Target: SCP2 domain-containing protein from Patulibacter, possibly a single domain of it: MPEPFRSPEELREVIDRLLAAMLRDELLIPRFAHYRVSHELRVTDTDQVLQARSLPPGSAVSGEWHWPETREQRWPVAVRFAMSADVMNRYLHGREPLVLAVARRRIRVSGDVKAALGIIPLRERTTELYEQLVATDYPHLAL

Starting antibody Fv, with heavy (HC) and light (LC) variable domains each numbered sequentially: VH: QVQLVQSGPEVKKPGTSMKISCKASGFTFTNLNMQWVRQARGQRLEWIGWIVIGKGFTNYAQKFQERVTITRDMSTSTAYMELSSLRSEDTAVYYCAARDIKSGYSPYWGQGTLVTVSS VL: DIQMTQSPSSLSASVGDRVTITCRASQSIYSRLNWYQQKPGRAPKLLIYAASKLASGVPSRFSGSGSGTDFTLTISSLQPEDFATYYCQQTFDQLYTFGQGTKLEIK

Folding the sequences together gives this model.
Amino acid sequence: MPEPFRSPEELREVIDRLLAAMLRDELLIPRFAHYRVSHELRVTDTDQVLQARSLPPGSAVSGEWHWPETREQRWPVAVRFAMSADVMNRYLHGREPLVLAVARRRIRVSGDVKAALGIIPLRERTTELYEQLVATDYPHLAL
Amino acid sequence: QVQLVQSGPEVKKPGTSMKISCKASGFTFTNLNMQWVRQARGQRLEWIGWIVIGKGFTNYAQKFQERVTITRDMSTSTAYMELSSLRSEDTAVYYCAARDIKSGYSPYWGQGTLVTVSS
Amino acid sequence: DIQMTQSPSSLSASVGDRVTITCRASQSIYSRLNWYQQKPGRAPKLLIYAASKLASGVPSRFSGSGSGTDFTLTISSLQPEDFATYYCQQTFDQLYTFGQGTKLEIK
């Protein structure tokens, strides 16, 4: 099971809520447009796969995401991340520095590794939104 | 034992600002998530924004983003909501509502503050 | 913003009736939906949170159901004190939105 998340379904709900908030956030919207996100995340505990990408400039929304269940549903992505649910929770709290996590093999990165730098500008505000979400509805995810 | 007490009614002219206080008593103030909601006469409830008191994080509805500021004063356990560039359509009762994040899902509401913007 | 649409906008009913009010979200909000009751001149009162969980002190004749985009508030046997306006509110994306309200009047 994907500890500290209570189930794969809870993990998906939390991430869906976070991404929805990020795509409506006034600080993050221009960063999605600027940095051209094209990422995949695999949760190693559950093998859930999340793909997220920026949409072209001028689009009604700045990005989109989905949880493909088959290879045929997957988009092309520039970079892939893999981590456990626990590492993901720590990362979203800002308690898992990306470079160190990769060096210690807690987060695996493959593909266009330079594109992975595109998440750094998103990170501070993402952590704020995550901690707001945890504080309101998921106290068991707090650190 | 717990209560939220808001400042009194205001009458304002268009183009000015108003600032409502919401004093929290009986709460652990740093544990509060507090939302602000308004309602014009005969109209729906309208969400304005919220503040996570402990960290000071704020989120505002897009409609109010350019005109609203929500703040808090930790020393007086008081939150504030300021709305600038007032218009006649801002005439409404304004509420604060808070819940303690360590408690069950039981929000407490202030008594409401009528703000009248006369054109 | 996530749009919340309530139906009906108003209804008339008699004491003892079973009443249902619906709320539809413009996208999935999982079960992140609250129901409020509001009487004239008063602050809203929480009835249901997380789509189906009864708030403290709320009579058991109130119940909520649904997930995803479609939600229902049910009053199993209407009482005189239940004539009020009812609002749903999504709490999914930290930019909350209310439905337009449903006014429940005595027939």

All structures and binding outcomes here were computed, not measured.

## Design 1: HC 55

K to T at HC position 55, in CDR-H2, was predicted to weaken binding. The lysine had formed a salt bridge with target E131, whereas the short, neutral threonine made no stable contact. Losses elsewhere, including the hydrogen bond from HC N59 to target Q132, may also have contributed. The starting sequence remained the working design.

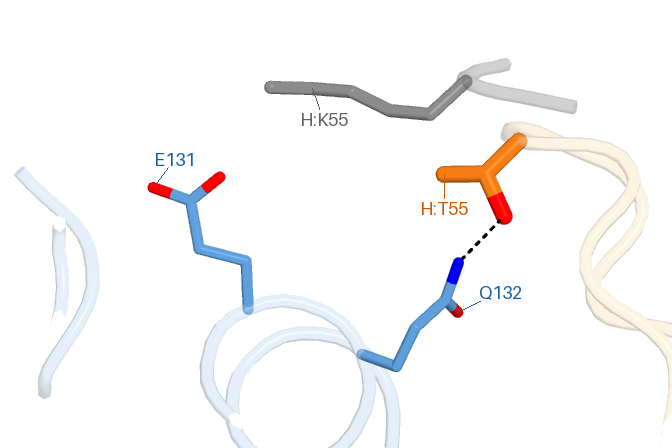
K to T at HC 55 with target E131 and Q132, showing the old side chain in gray, the new in orange and target residues in blue. Dashes in these pictures mark polar contacts in a single prediction; the text counts only contacts that most of the models share.

## Design 2: HC 57

With F to N at HC position 57, in CDR-H2, estimated affinity was lower than the working design's. The ring had rested against target E128 and Q132, but asparagine reached only Q132. A broad ring probably covered this surface better than a small amide could. F57 stayed.

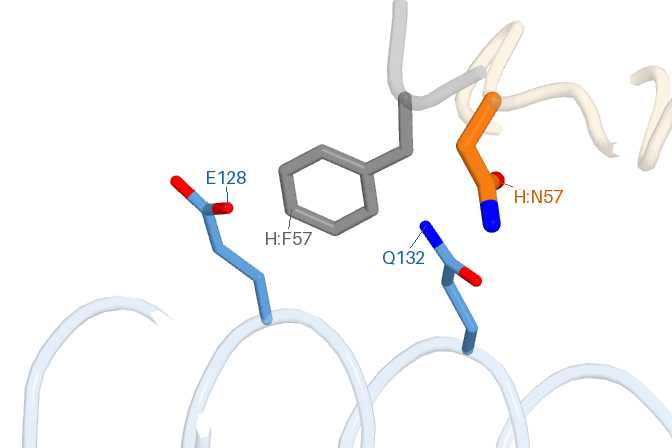
F to N at HC 57 with target E128 and Q132.

## Design 3: LC 92

Changing F to D at LC position 92, in CDR-L3, sharply reduced predicted affinity. Phenylalanine had lain across target D16, R17 and A20, with its backbone hydrogen-bonded to R17. The variant could not be placed reliably on the target. Losing the ring and bringing a negative charge near target D16 were both plausible causes. The mutation was dropped.

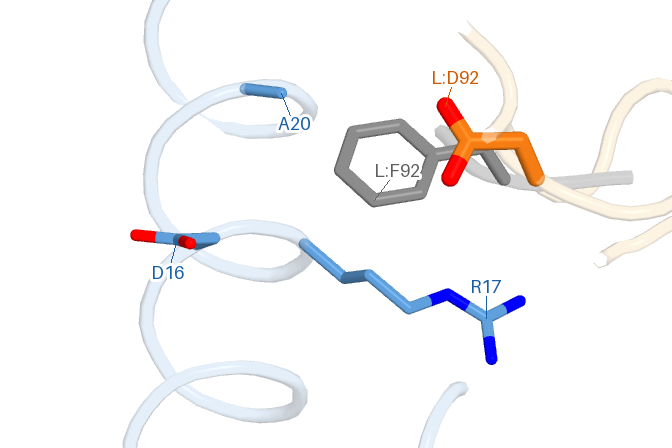
F to D at LC 92 with target D16, R17 and A20.

## Design 4: HC 99 and LC 32

The binder bearing R to H at HC position 99 and R to W at LC position 32 performed about like the working design in the predictions. HC R99, in CDR-H3, had bonded to the backbone of target T136 and paired with target D137; histidine held neither contact.

LC R32, in CDR-L1, had formed salt bridges with target E13 and D137 but sat near the like-charged target R17. Tryptophan hydrogen-bonded to E13 and lay against E13, R17, D137 and Y138. Packing and relief from repulsion may have offset the lost salt bridges. Neither mutation was kept.

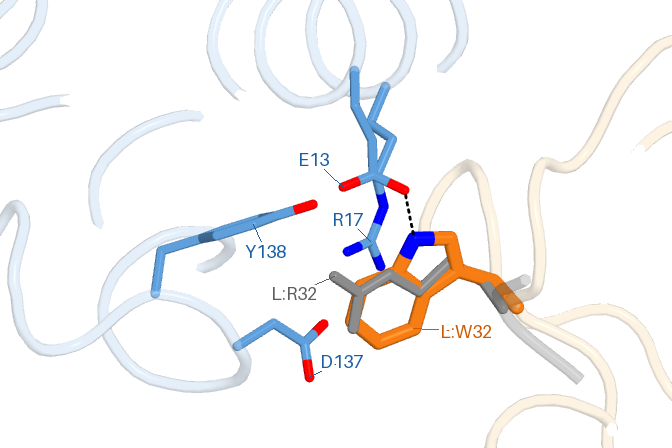
R to W at LC 32 with target E13, R17, D137 and Y138.

## Design 5: HC 101 and LC 94

I to T at HC position 101, together with Q to F at LC position 94, was predicted to strengthen binding. Both residues at HC 101, in CDR-H3, only grazed the target around A135. At LC 94, in CDR-L3, glutamine had contacted target L133, while phenylalanine spread over A21, L129, Q132 and L133. This largely nonpolar patch looked well suited to a ring, though the pair alone could not assign credit. Both mutations entered the working design.

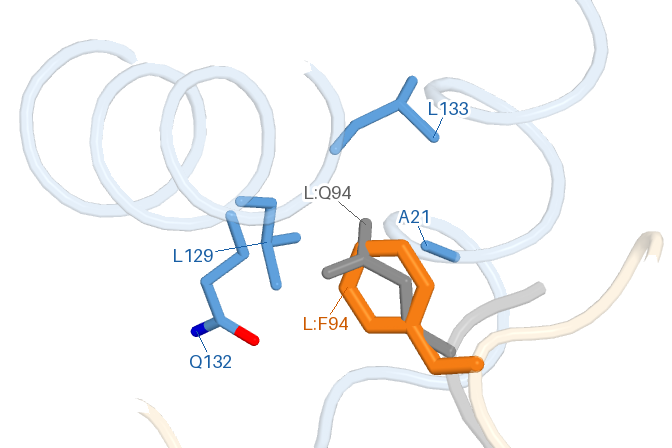
Q to F at LC 94 with target A21, L129, Q132 and L133.

## Design 6: LC 30 and LC 32

For Y to R at LC position 30 with R to Y at LC position 32, estimated affinity fell far below the working design's. In CDR-L1, Y30 had leaned on target E13 and D16 and hydrogen-bonded to D16, while R32 had paired with target E13 and D137. No dependable bound arrangement emerged for the variant, so contacts could not show which mutation was responsible. Both were discarded.

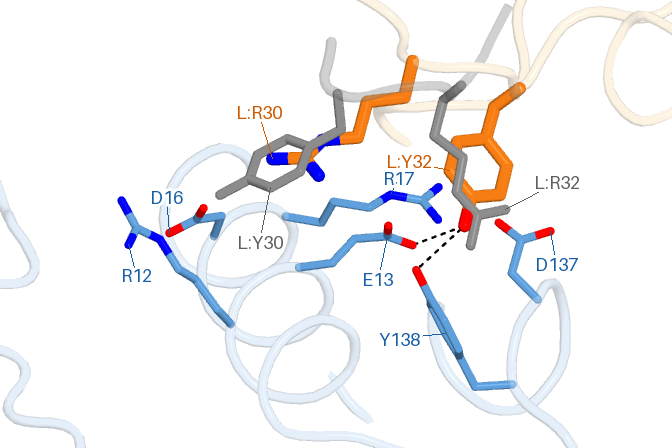
Y to R at LC 30 and R to Y at LC 32 with target R12, E13, D16, R17, D137 and Y138.

## Design 7: LC 94

Changing F to V at LC position 94 weakened predicted affinity. Valine merely brushed target R24 and gave up the ring's contacts with A21, L129, Q132 and L133. Hydrophobicity alone was apparently insufficient: the side chain also needed the size to reach this patch. F94 stayed.

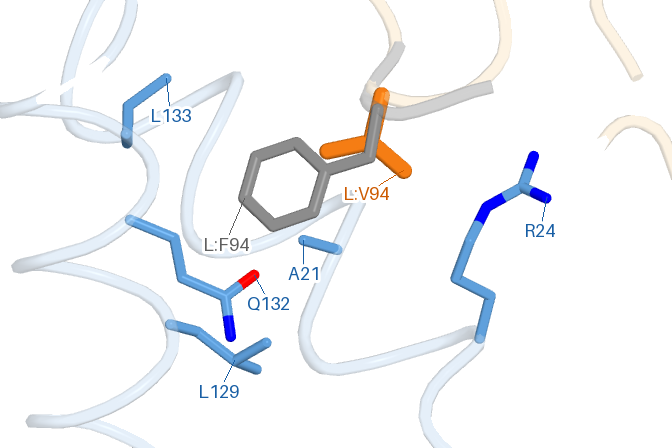
F to V at LC 94 with target A21, R24, L129, Q132 and L133.

## Design 8: HC 59

The binder bearing N to D at HC position 59, in CDR-H2, was predicted to underperform the working design. Both side chains hydrogen-bonded to target Q132, so the contacts did not explain the decline. One possibility was that a negative charge was poorly tolerated near the acidic residues around Q132. N59 was retained.

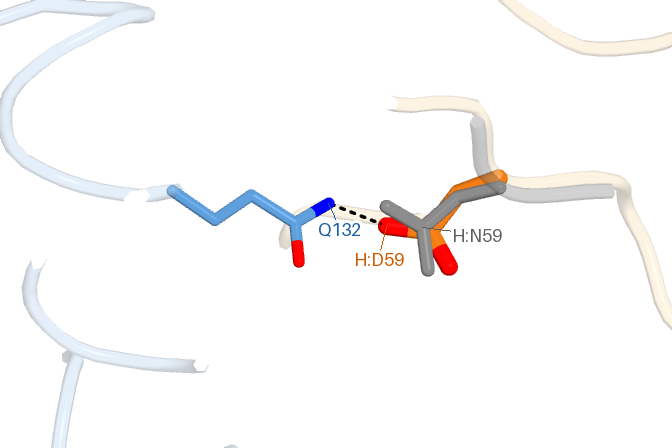
N to D at HC 59 with target Q132.

## Design 9: HC 52 and LC 94

V to I at HC position 52, combined with F to Q at LC position 94, was computed to weaken binding. In CDR-H2, valine had touched target A135, and isoleucine touched Q132 instead. Glutamine at LC 94 kept only target L133 from the ring's patch. A regained salt bridge between HC K55 and target E131 did not make up the difference. The result agreed with design 7, although the effect of HC I52 could not be separated. Neither mutation was kept.

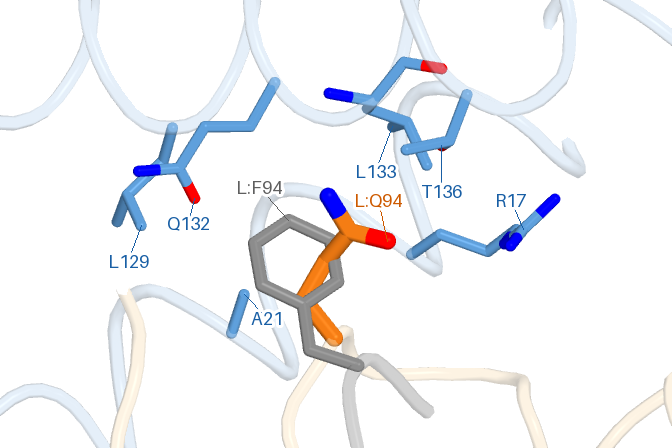
F to Q at LC 94 with target R17, A21, L129, Q132, L133 and T136.

## Design 10: LC 30

With Y to L at LC position 30, estimated affinity was higher than the working design's. Leucine stayed against target E13 but gave up tyrosine's packing and hydrogen bond with D16. New contacts appeared elsewhere: LC F92 with target A20, HC V52 with T136 and HC K102 with P139. Although LC R32 lost some contacts, the smaller residue may have let the Fv settle better overall. L30 joined the working design.

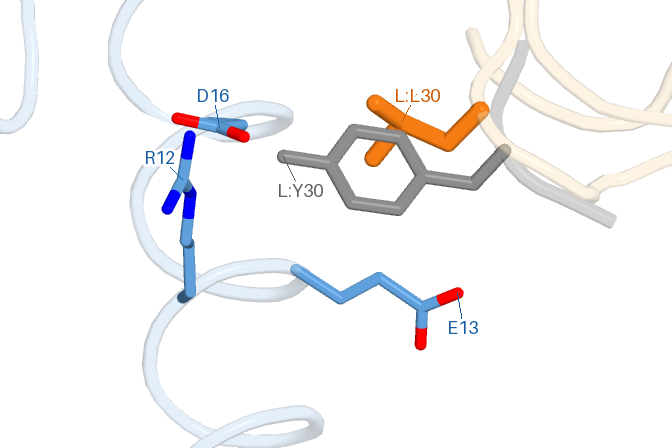
Y to L at LC 30 with target R12, E13 and D16.

## Design 11: LC 27

Changing Q to L at LC position 27, in CDR-L1, left predicted affinity about the same. Glutamine had been in marginal contact with target R24, and leucine rested against it more fully. HC V52 meanwhile lost contact with target T136, perhaps cancelling a small gain. Q27 stayed.

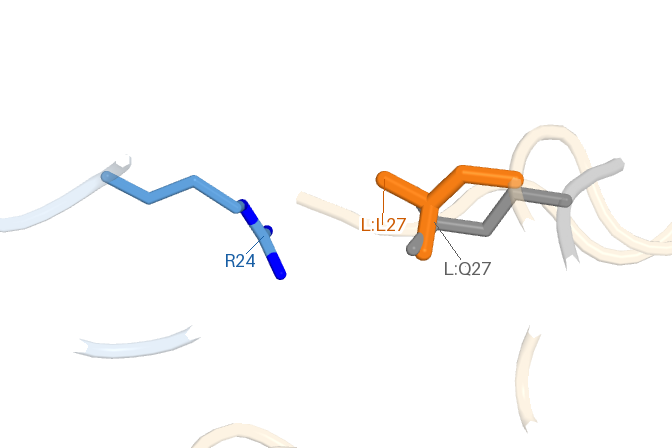
Q to L at LC 27 with target R24.

## Design 12: HC 33

The binder bearing N to L at HC position 33, in CDR-H1, outperformed the working design in the predictions. Both residues only skimmed target T136, and HC V52 lost its contact there, so the contacts did not account for the gain. Leucine may have supported the neighboring loops or been easier to bury than an amide. L33 was carried forward.

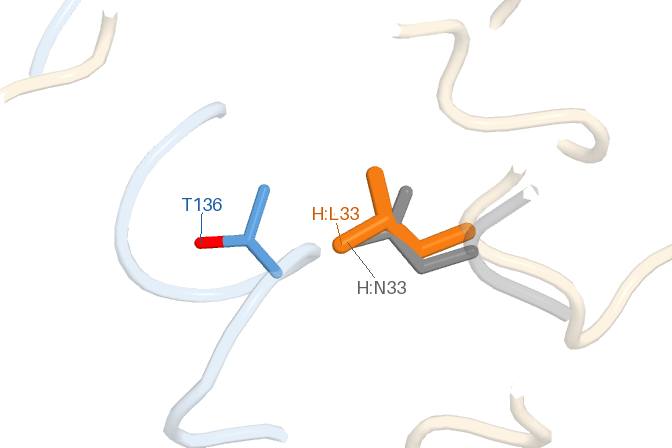
N to L at HC 33 with target T136.

## Design 13: HC 101

T to I at HC position 101 was predicted to leave binding essentially unchanged. Threonine had sat against target T136, and isoleucine reached P139 as well, with no evident benefit. Because this reversed half of design 5, it suggested that LC F94 had supplied most of that gain. T101 stayed.

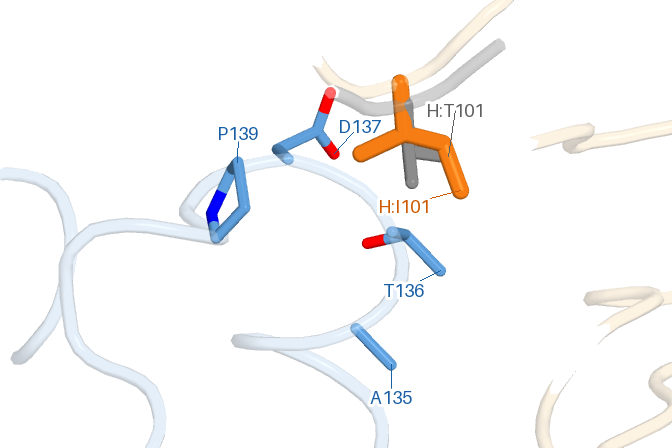
T to I at HC 101 with target A135, T136, D137 and P139.

## Design 14: HC 101 and LC 30

For T to N at HC position 101 with L to I at LC position 30, estimated affinity was close to the working design's. Asparagine traded contact with target T136 for a hydrogen bond to the A135 backbone and contact with P139. Isoleucine lay against target E13 as leucine had. Both looked like even exchanges, though opposing effects could not be excluded. Neither was adopted.

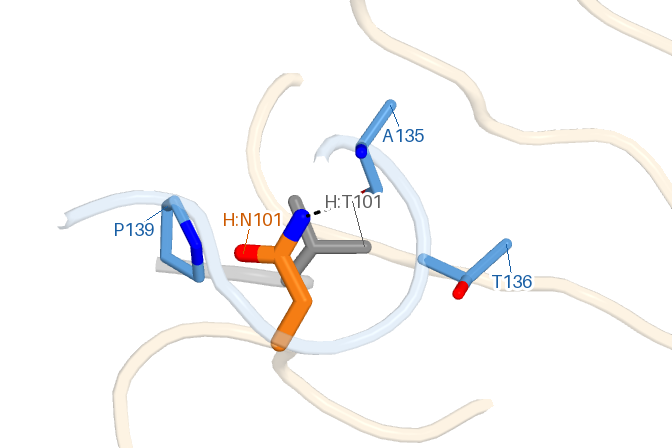
T to N at HC 101 with target A135, T136 and P139.

## Design 15: LC 32

Changing R to K at LC position 32 made little difference to predicted affinity. Arginine had paired with target D137, whereas lysine paired with E13. Both lay against the like-charged target R17. Either acidic neighbor seemed an adequate partner for a positive side chain. R32 stayed.

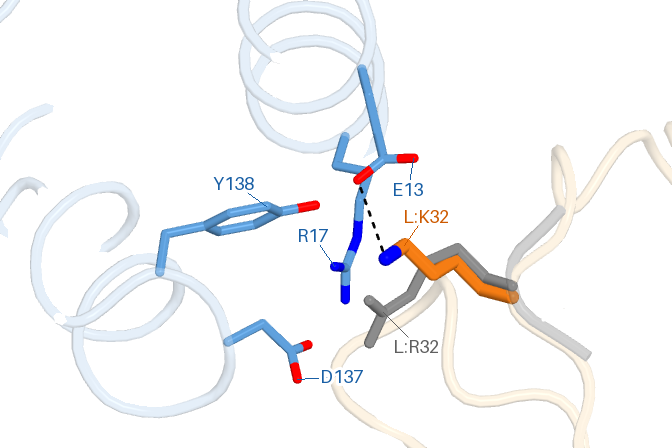
R to K at LC 32 with target E13, R17, D137 and Y138.

## Design 16: LC 32 and LC 92

The binder bearing R to F at LC position 32 and F to R at LC position 92 was predicted to underperform the working design. LC F32 contacted target E13 and R17 but could not replace the salt bridge to D137. LC R92 kept the backbone hydrogen bond to target R17, lost contact with A20 and brought positive charge near R24. Either mutation could have caused the decline, and both were dropped.

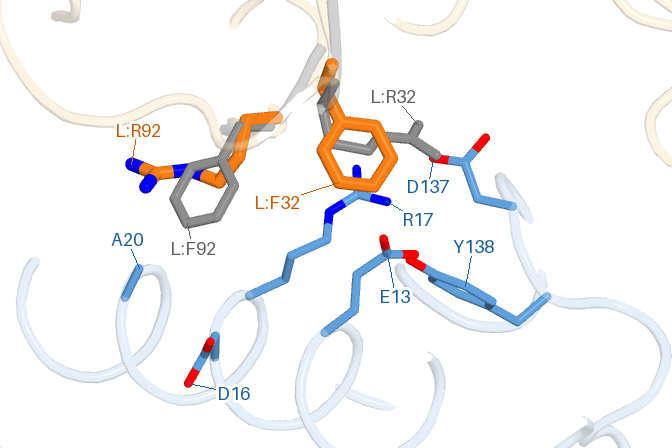
R to F at LC 32 and F to R at LC 92 with target E13, D16, R17, A20, D137 and Y138.

## Final design

Design 12 was the best overall, with a confidently modelled interface and far better predicted binding than the start. It carried N to L at HC 33, I to T at HC 101, Y to L at LC 30 and Q to F at LC 94.

Final sequence: VH: QVQLVQSGPEVKKPGTSMKISCKASGFTFTNLLMQWVRQARGQRLEWIGWIVIGKGFTNYAQKFQERVTITRDMSTSTAYMELSSLRSEDTAVYYCAARDTKSGYSPYWGQGTLVTVSS VL: DIQMTQSPSSLSASVGDRVTITCRASQSILSRLNWYQQKPGRAPKLLIYAASKLASGVPSRFSGSGSGTDFTLTISSLQPEDFATYYCQQTFDFLYTFGQGTKLEIK

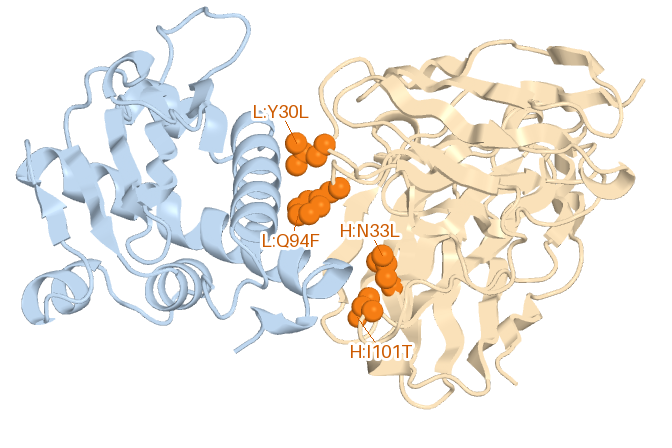
The final complex, with the target in pale blue, the binder in pale orange and side chains that differ from the start as orange spheres.

## What the predictions favored

The predictions favored aromatic rings against the target's helices: LC F94 over L129, Q132 and L133, LC F92 over R17 and A20, and HC F57 over E131, Q132 and A135. They preferred leucine to tyrosine at LC 30, beside target E13, and to asparagine at HC 33, for less clear reasons.

Polar contacts completed the interface. The backbone of LC 91 and 92 bonded to target R17, LC Q27 and D93 engaged R24, neutral HC N59 bonded to Q132, and HC R99 and LC R32 paired with D137. LC 32 accepted arginine or lysine, while HC 101 and LC 27 tolerated polar or aliphatic residues.

The predictions argued against smaller side chains at LC 94 or HC 57, aspartate at LC 92 or HC 59, and, in the starting design, threonine at HC 55. They also disfavored arginine at LC 30 or LC 92, though each was tried only alongside an aromatic residue at LC 32.